Interviewer: We start with this 77-residue minibinder: GMTDEEALREARELLEALEEAKENRSEPNEESAEEIDYLARLYPIMQRFAASRSKESKRRFNALQKKYGFEFINLDV

Its target is the probable cyclic pyranopterin monophosphate synthase of Archaeoglobus fulgidus: MELTHIEDGKVRMVDVSHKDDVDRIAVAEGYIRLRSSTIEAIINKEVAKGNVIAAANIAGVMAVKKTPELIPMCHPIPITSVKFDFDIESVGIRVKCTVKSKGKTGVEMEALTGVSVALLTIWDMVKSLEKDERGNYPKTLIEVIRVVEKVKGGKE

The two are predicted to dock like this:
Amino acid sequence: MELTHIEDGKVRMVDVSHKDDVDRIAVAEGYIRLRSSTIEAIINKEVAKGNVIAAANIAGVMAVKKTPELIPMCHPIPITSVKFDFDIESVGIRVKCTVKSKGKTGVEMEALTGVSVALLTIWDMVKSLEKDERGNYPKTLIEVIRVVEKVKGGKE
Amino acid sequence: GMTDEEALREARELLEALEEAKENRSEPNEESAEEIDYLARLYPIMQRFAASRSKESKRRFNALQKKYGFEFINLDV
Repeated sequence: MELTHIEDGKVRMVDVSHKDDVDRIAVAEGYIRLRSSTIEAIINKEVAKGNVIAAANIAGVMAVKKTPELIPMCHPIPITSVKFDFDIESVGIRVKCTVKSKGKTGVEMEALTGVSVALLTIWDMVKSLEKDERGNYPKTLIEVIRVVEKVKGGKE
Repeated sequence: GMTDEEALREARELLEALEEAKENRSEPNEESAEEIDYLARLYPIMQRFAASRSKESKRRFNALQKKYGFEFINLDV
């Protein structure tokens, strides 16, 4: 009913209207702006709460796994791997999350959730360095959380 | 239920499994389904010790993290 398969320029109608499991990949990214002094503290491992990148990585992985508990219309998906890439720039950190599964639905919501929580975890780990004298965050912001890529592979 | 000693023993076993799984990765920063499961089991133990009022128990958990190269957060802060 829902899925039509196309090969060799021709439509091949599938009498059975259910999907097989296929390889699925989604990539999301986002950015957090930080003071340059905070970036230096991260690089030199001088943040009192611990290793910022390691904490953001594990929190992001857990957020990917917990996505169906957080986003009401997302259901459990058999996640086969999660990969985080952190690019530490002079005034911020770019976070990319790649999620792979073998299933019937895409994993872009999982990748978006992972990036979002990783960025929030960076913020929480460094917030004492980001506050001004009034307790506000004049320089800190998270921006441009987006899906970079989705890939739907074939069977096998 | 679970005592601090039992939680530390389970954390050690999970960290050992994570260390072995990390060594067998095809890509160095890619967590597998198996690693994700181990992390999901380790995470509540980490939260238990983060909420603990025992500085000794927090230091012992920190030491386990350091021993296995999984130094995520400093619980002794």

How does the binder sit?

Designer: Its second helix lies across the target's helical residues I58, V61, M62 and K65. The preceding loop follows the target strand around V82, and a loop near the binder's C-terminus pairs with the backbone of target K49 and N51. All structures and binding outcomes here are computational estimates, not measurements.

Interviewer: Binder loop residue E27 forms a salt bridge with target K83. Does the mutation E27→H hurt or help?

Designer: It hurts predicted binding. No reliable pose emerges, so the loss of that charge pair is only a plausible cause.

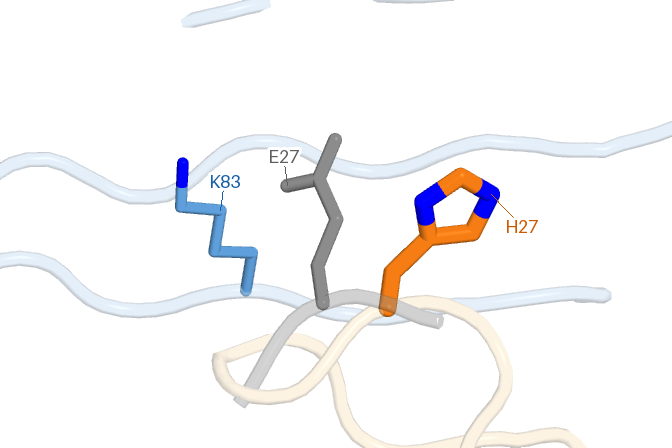
E27→H near target K83, with the old side chain gray, the new one orange and target residues blue. Only one of the repeated predictions is pictured each time, with dashes for its possible hydrogen bonds; the text follows the consensus of the predictions, so the two can differ.

Interviewer: Binder E30 hydrogen-bonds to target S81, rests against S81 and K83, and pairs with K100's charge. L39, in the binder's second helix, touches target I58. Do E30→L and L39→M bring stronger binding?

Designer: No, predicted binding weakens sharply, and the binder's placement is uncertain. Leucine cannot make glutamate's polar contacts, but this variant doesn't separate the mutations.

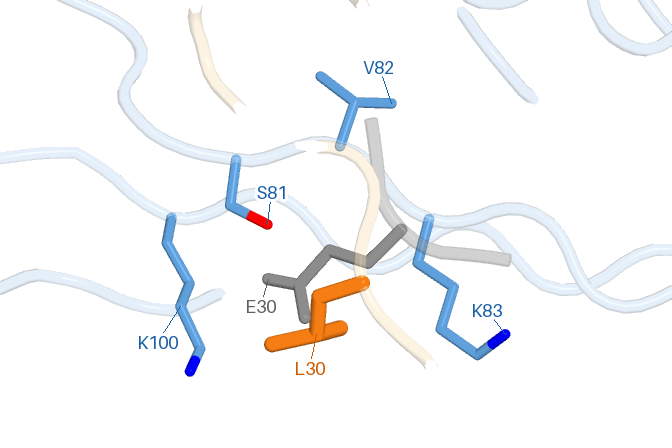
E30→L beside target S81, V82, K83 and K100.

Interviewer: Binder loop residue E31 hydrogen-bonds to target N57 and pairs backbones with V82. Weaker or stronger with E31→F?

Designer: Much stronger in the prediction, making this the current lead. Phenylalanine keeps the backbone bond and trades the N57 contact for packing against target I58 and V61. That nonpolar patch probably prefers a hydrophobic neighbor to a charged one.

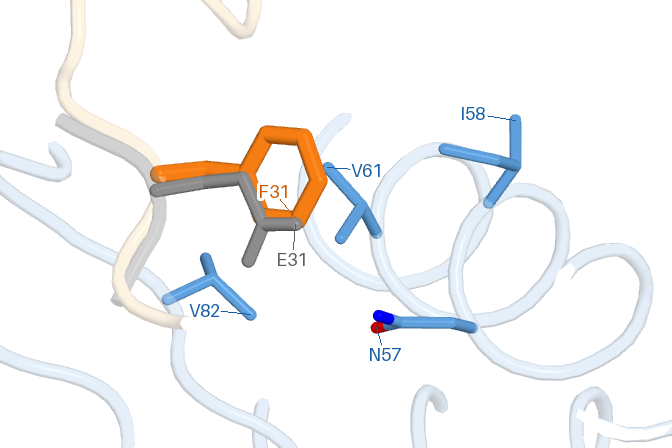
E31→F among target N57, I58, V61 and V82.

Interviewer: In the binder's terminal loop, F72 pairs backbones with target N51 and touches A54, A55 and I58. Does F72→V hurt or help?

Designer: It helps modelled binding and joins the current lead. Valine keeps the N51, A54 and A55 contacts, while binder F70 now settles on target I58. A compact side chain may let the loop fit better.

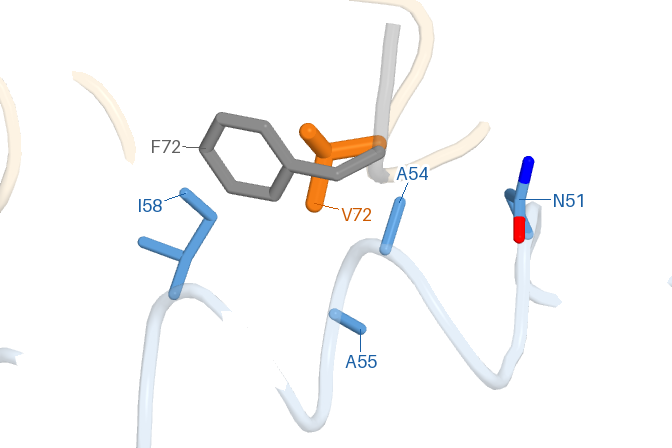
F72→V with target N51, A54, A55 and I58.

Interviewer: Binder N29 leans on target K83, while binder N74 hydrogen-bonds to the backbone of target A48 and K49. Do N29→D and N74→R strengthen binding over the current lead?

Designer: No, computed binding weakens. D29 only grazes the target strand, while R74 keeps those bonds and adds contacts with target V47 and G50. Either mutation could be responsible.

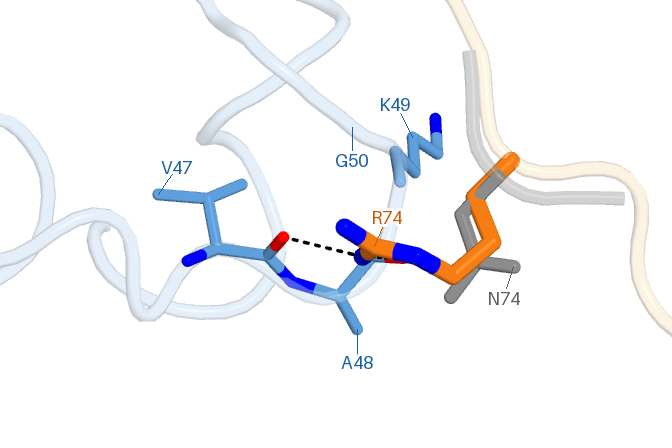
N74→R alongside target V47, A48, K49 and G50.

Interviewer: Binder F70 rests on target I58. Weaker or stronger with F70→I?

Designer: Weaker, as modelled. Isoleucine hardly reaches I58, suggesting that the ring's length matters.

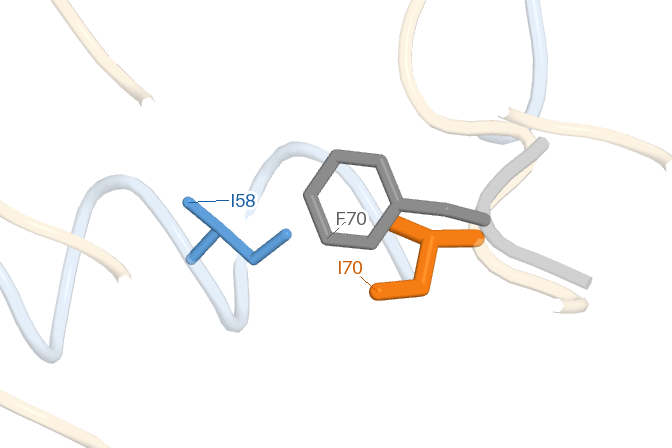
F70→I near target I58.

Interviewer: Back to binder E30, with its contacts to target S81, K83 and K100. Does E30→H hurt or help?

Designer: It is predicted to hurt. Histidine keeps the S81 hydrogen bond and K83 packing but loses the salt bridge. Binder E27 picks up target K100 instead, apparently without making up the loss.

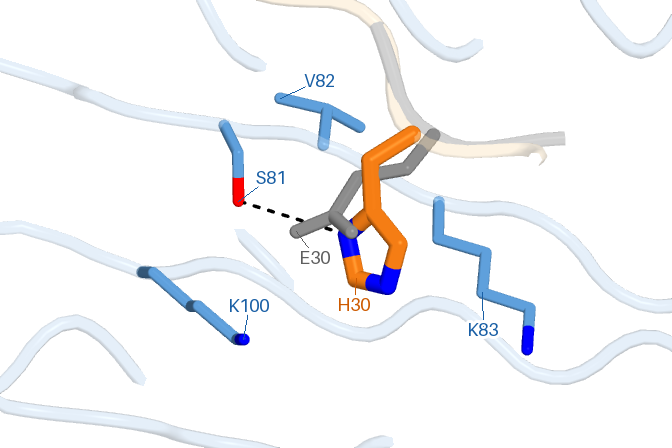
E30→H beside target S81, V82, K83 and K100.

Interviewer: Binder V72 bonds to target N51 and sits against A54 and A55. Does V72→D give stronger binding than the current lead?

Designer: No, expected binding falls steeply. The backbone bond survives, but the packing disappears. A carboxylate is probably costly beside those nonpolar alanines.

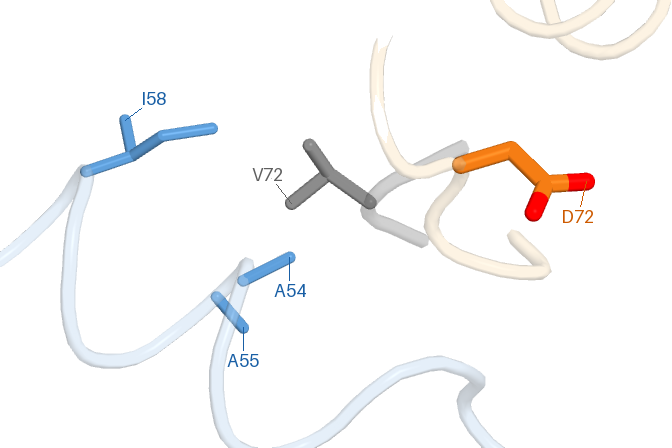
V72→D with target A54, A55 and I58.

Interviewer: Binder E30 reaches target S81, K83 and K100, whereas binder loop residue E71 just brushes target N51 and A54. Weaker or stronger with E30→D and E71→D?

Designer: Weaker, by prediction. D30 still bonds to S81 but loses K100, and D71 remains peripheral. Aspartate may be too short for the salt bridge, though neither mutation is isolated.

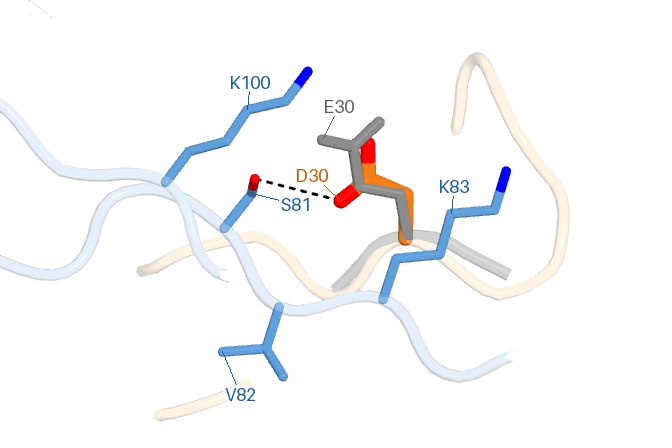
E30→D beside target S81, V82, K83 and K100.

Interviewer: Binder N29 lies against target K83. Does N29→W hurt or help?

Designer: It hurts computed binding. Tryptophan meets target N57 instead, and binder I36 loses touch with target S81. The bulky ring may disturb the fit along the strand.

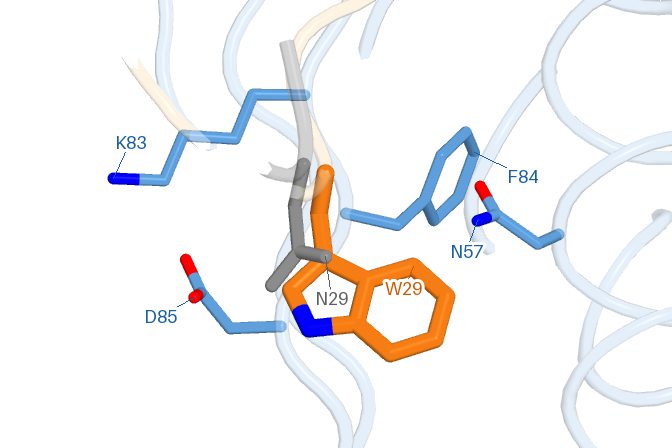
N29→W among target N57, K83, F84 and D85.

Interviewer: N24, in the binder's first helix, has no lasting target contact, and its loop residue I73 skims target K49 and G50. Do N24→R and I73→L bring stronger binding?

Designer: Yes, stronger binding is predicted, and both enter the current lead. L73 packs against target M125, while R24 still has no regular partner. The new hydrophobic contact is a plausible reason, but the credit belongs to the pair.

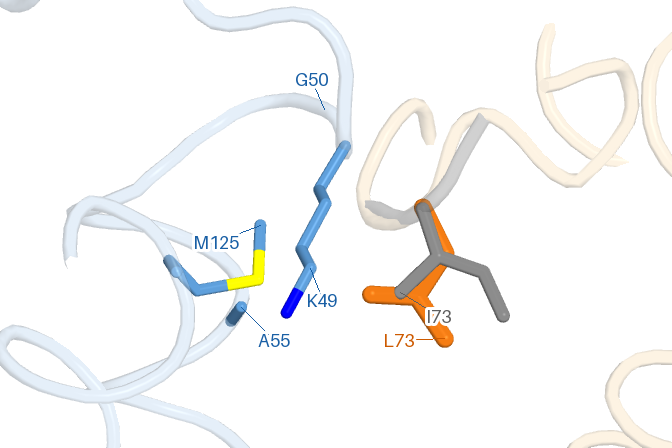
I73→L with target K49, G50, A55 and M125.

Interviewer: Binder L39 touches target I58. Weaker or stronger with L39→F?

Designer: Weaker in the model. Phenylalanine still meets I58, but binder V72, which also touches it in the current lead, no longer does. The ring may crowd this shared surface.

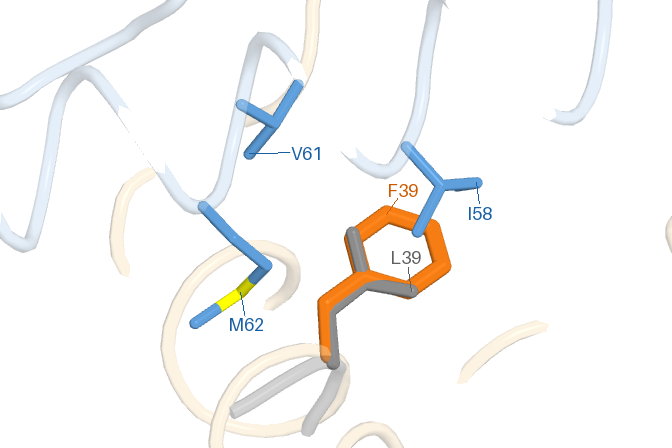
L39→F facing target I58, V61 and M62.

Interviewer: Binder N74 bonds to the backbone of target A48 and K49. Does N74→L hurt or help?

Designer: It hurts predicted binding badly. Leucine finds no stable contact, and binder V72 loses its bond to target N51. Asparagine's polar side chain likely helps hold the whole loop in place.

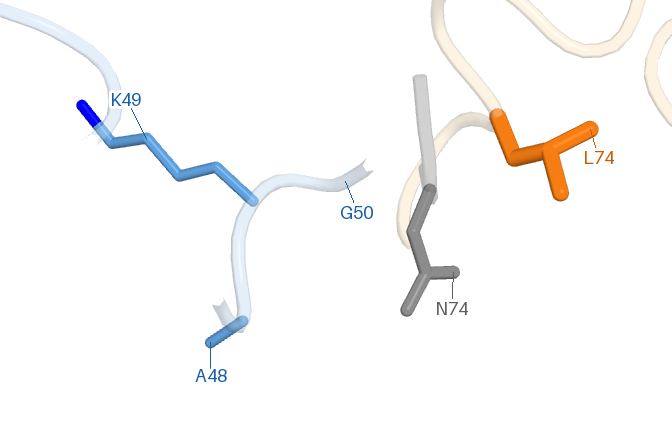
N74→L alongside target A48, K49 and G50.

Interviewer: Binder V72 now contacts target N51, A54, A55 and I58. Does V72→I bind more strongly than the current lead?

Designer: No, modelled binding weakens. Isoleucine keeps the same contacts, so they don't explain the result.

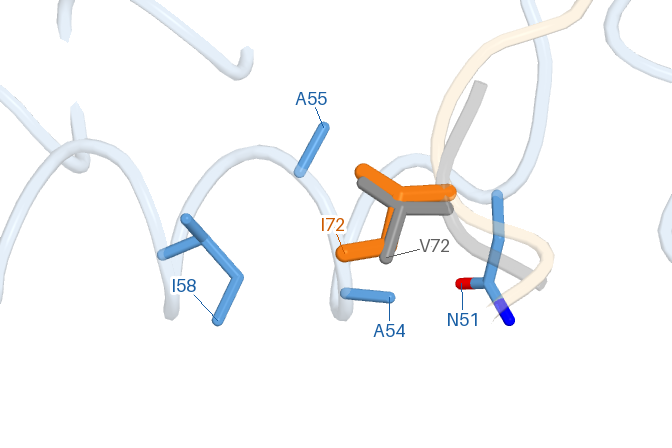
V72→I with target N51, A54, A55 and I58.

Interviewer: Take binder F70 again, on target I58. Weaker or stronger with F70→V?

Designer: Weaker, the prediction says. Valine makes no persistent contact and, like isoleucine here, seems too short.

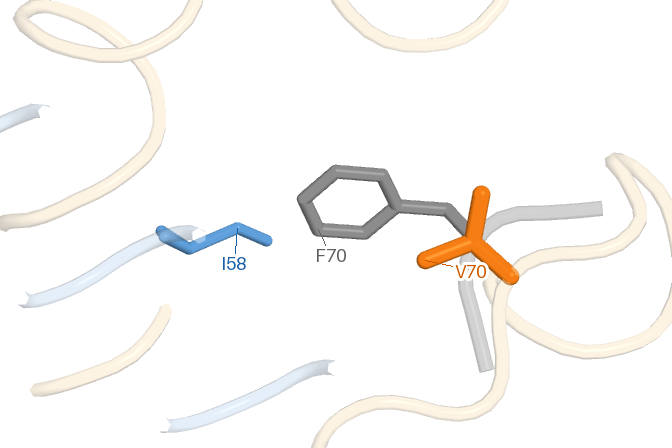
F70→V near target I58.

Interviewer: Binder E30 engages target S81, K83 and K100, and binder N74 holds target A48 and K49. Do E30→K and N74→Y hurt or help?

Designer: They hurt computed binding greatly. Neither new residue stays in contact. Lysine may be repelled by the target's lysines, and tyrosine may not fit the loop, but their shares are unknown.

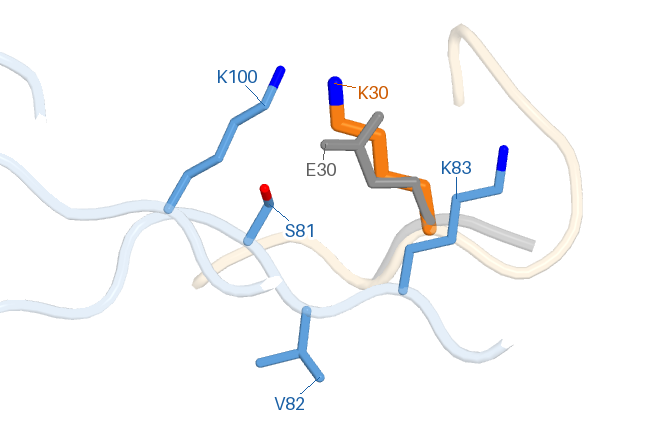
E30→K beside target S81, V82, K83 and K100.

Interviewer: Binder L39 sits on target I58. Does L39→M alone strengthen binding?

Designer: No, binding is expected to weaken. Methionine reaches target V61 and M62 as well as I58, so its contacts offer no clear explanation. Ordering its flexible chain may carry a cost.

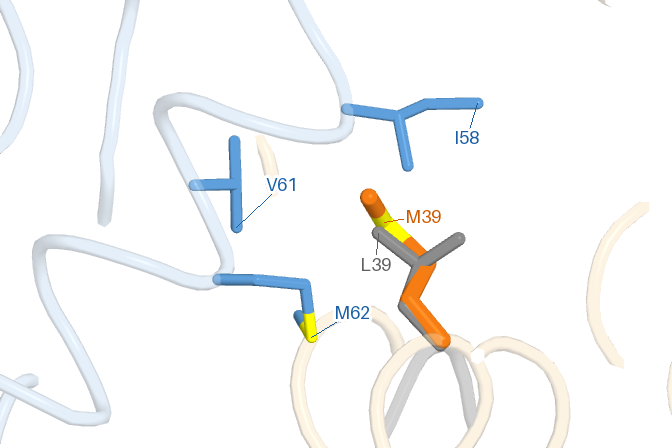
L39→M facing target I58, V61 and M62.

Interviewer: Binder F31 covers target I58 and V61 and pairs backbones with V82. Weaker or stronger with F31→V?

Designer: Neither: predicted binding is about the same, and the current lead keeps F31. Valine retains V61 and the backbone bond but gives up I58, while binder I36 loses target V82. Hydrophobic character seems to matter more here than a ring.

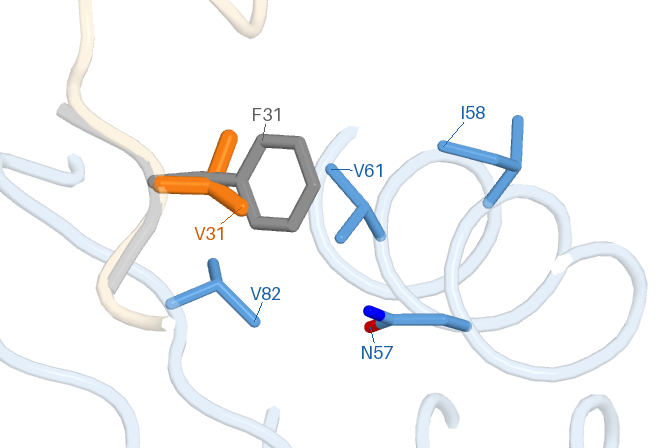
F31→V among target N57, I58, V61 and V82.

Interviewer: Which design comes out best overall?

Designer: The one carrying N24→R, E31→F, F72→V and I73→L. It has a confidently modelled interface and far better predicted binding than the start. Its sequence is: GMTDEEALREARELLEALEEAKERRSEPNEFSAEEIDYLARLYPIMQRFAASRSKESKRRFNALQKKYGFEVLNLDV

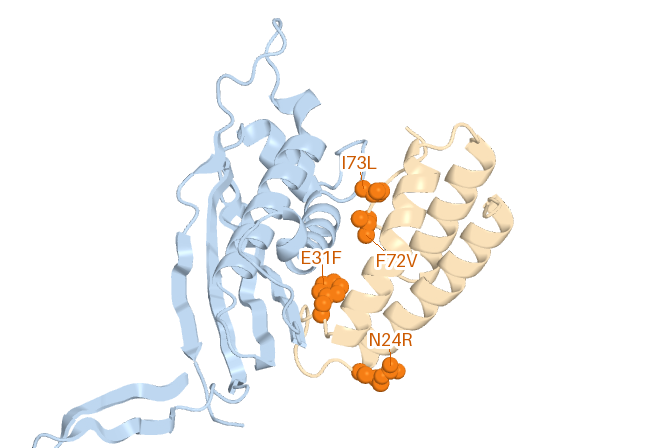
The whole final complex, with the target pale blue, the binder pale orange and side chains that differ from the start as orange spheres.

Interviewer: What does this target want from a binder?

Designer: The predictions favor a hydrophobic center with polar anchors on either side. Binder I36, L39, A40 and Y43 cover the target helix, with leucine preferred to phenylalanine or methionine at 39. Around them, the binder does best with phenylalanine or valine at 31, phenylalanine's reach at 70 and compact valine at 72. Leucine at 73 meets target M125, though its benefit appears only together with binder R24.

For anchors, the predictions favor binder E30, long and negative enough to pair with target K100, and binder N74 against the target's loop backbone, supported by backbone bonds from binder positions 31, 33 and 72. They argue against an acidic residue at 31 or 72, histidine at 27, tryptophan at 29, shorter side chains at 70 and leucine at 74.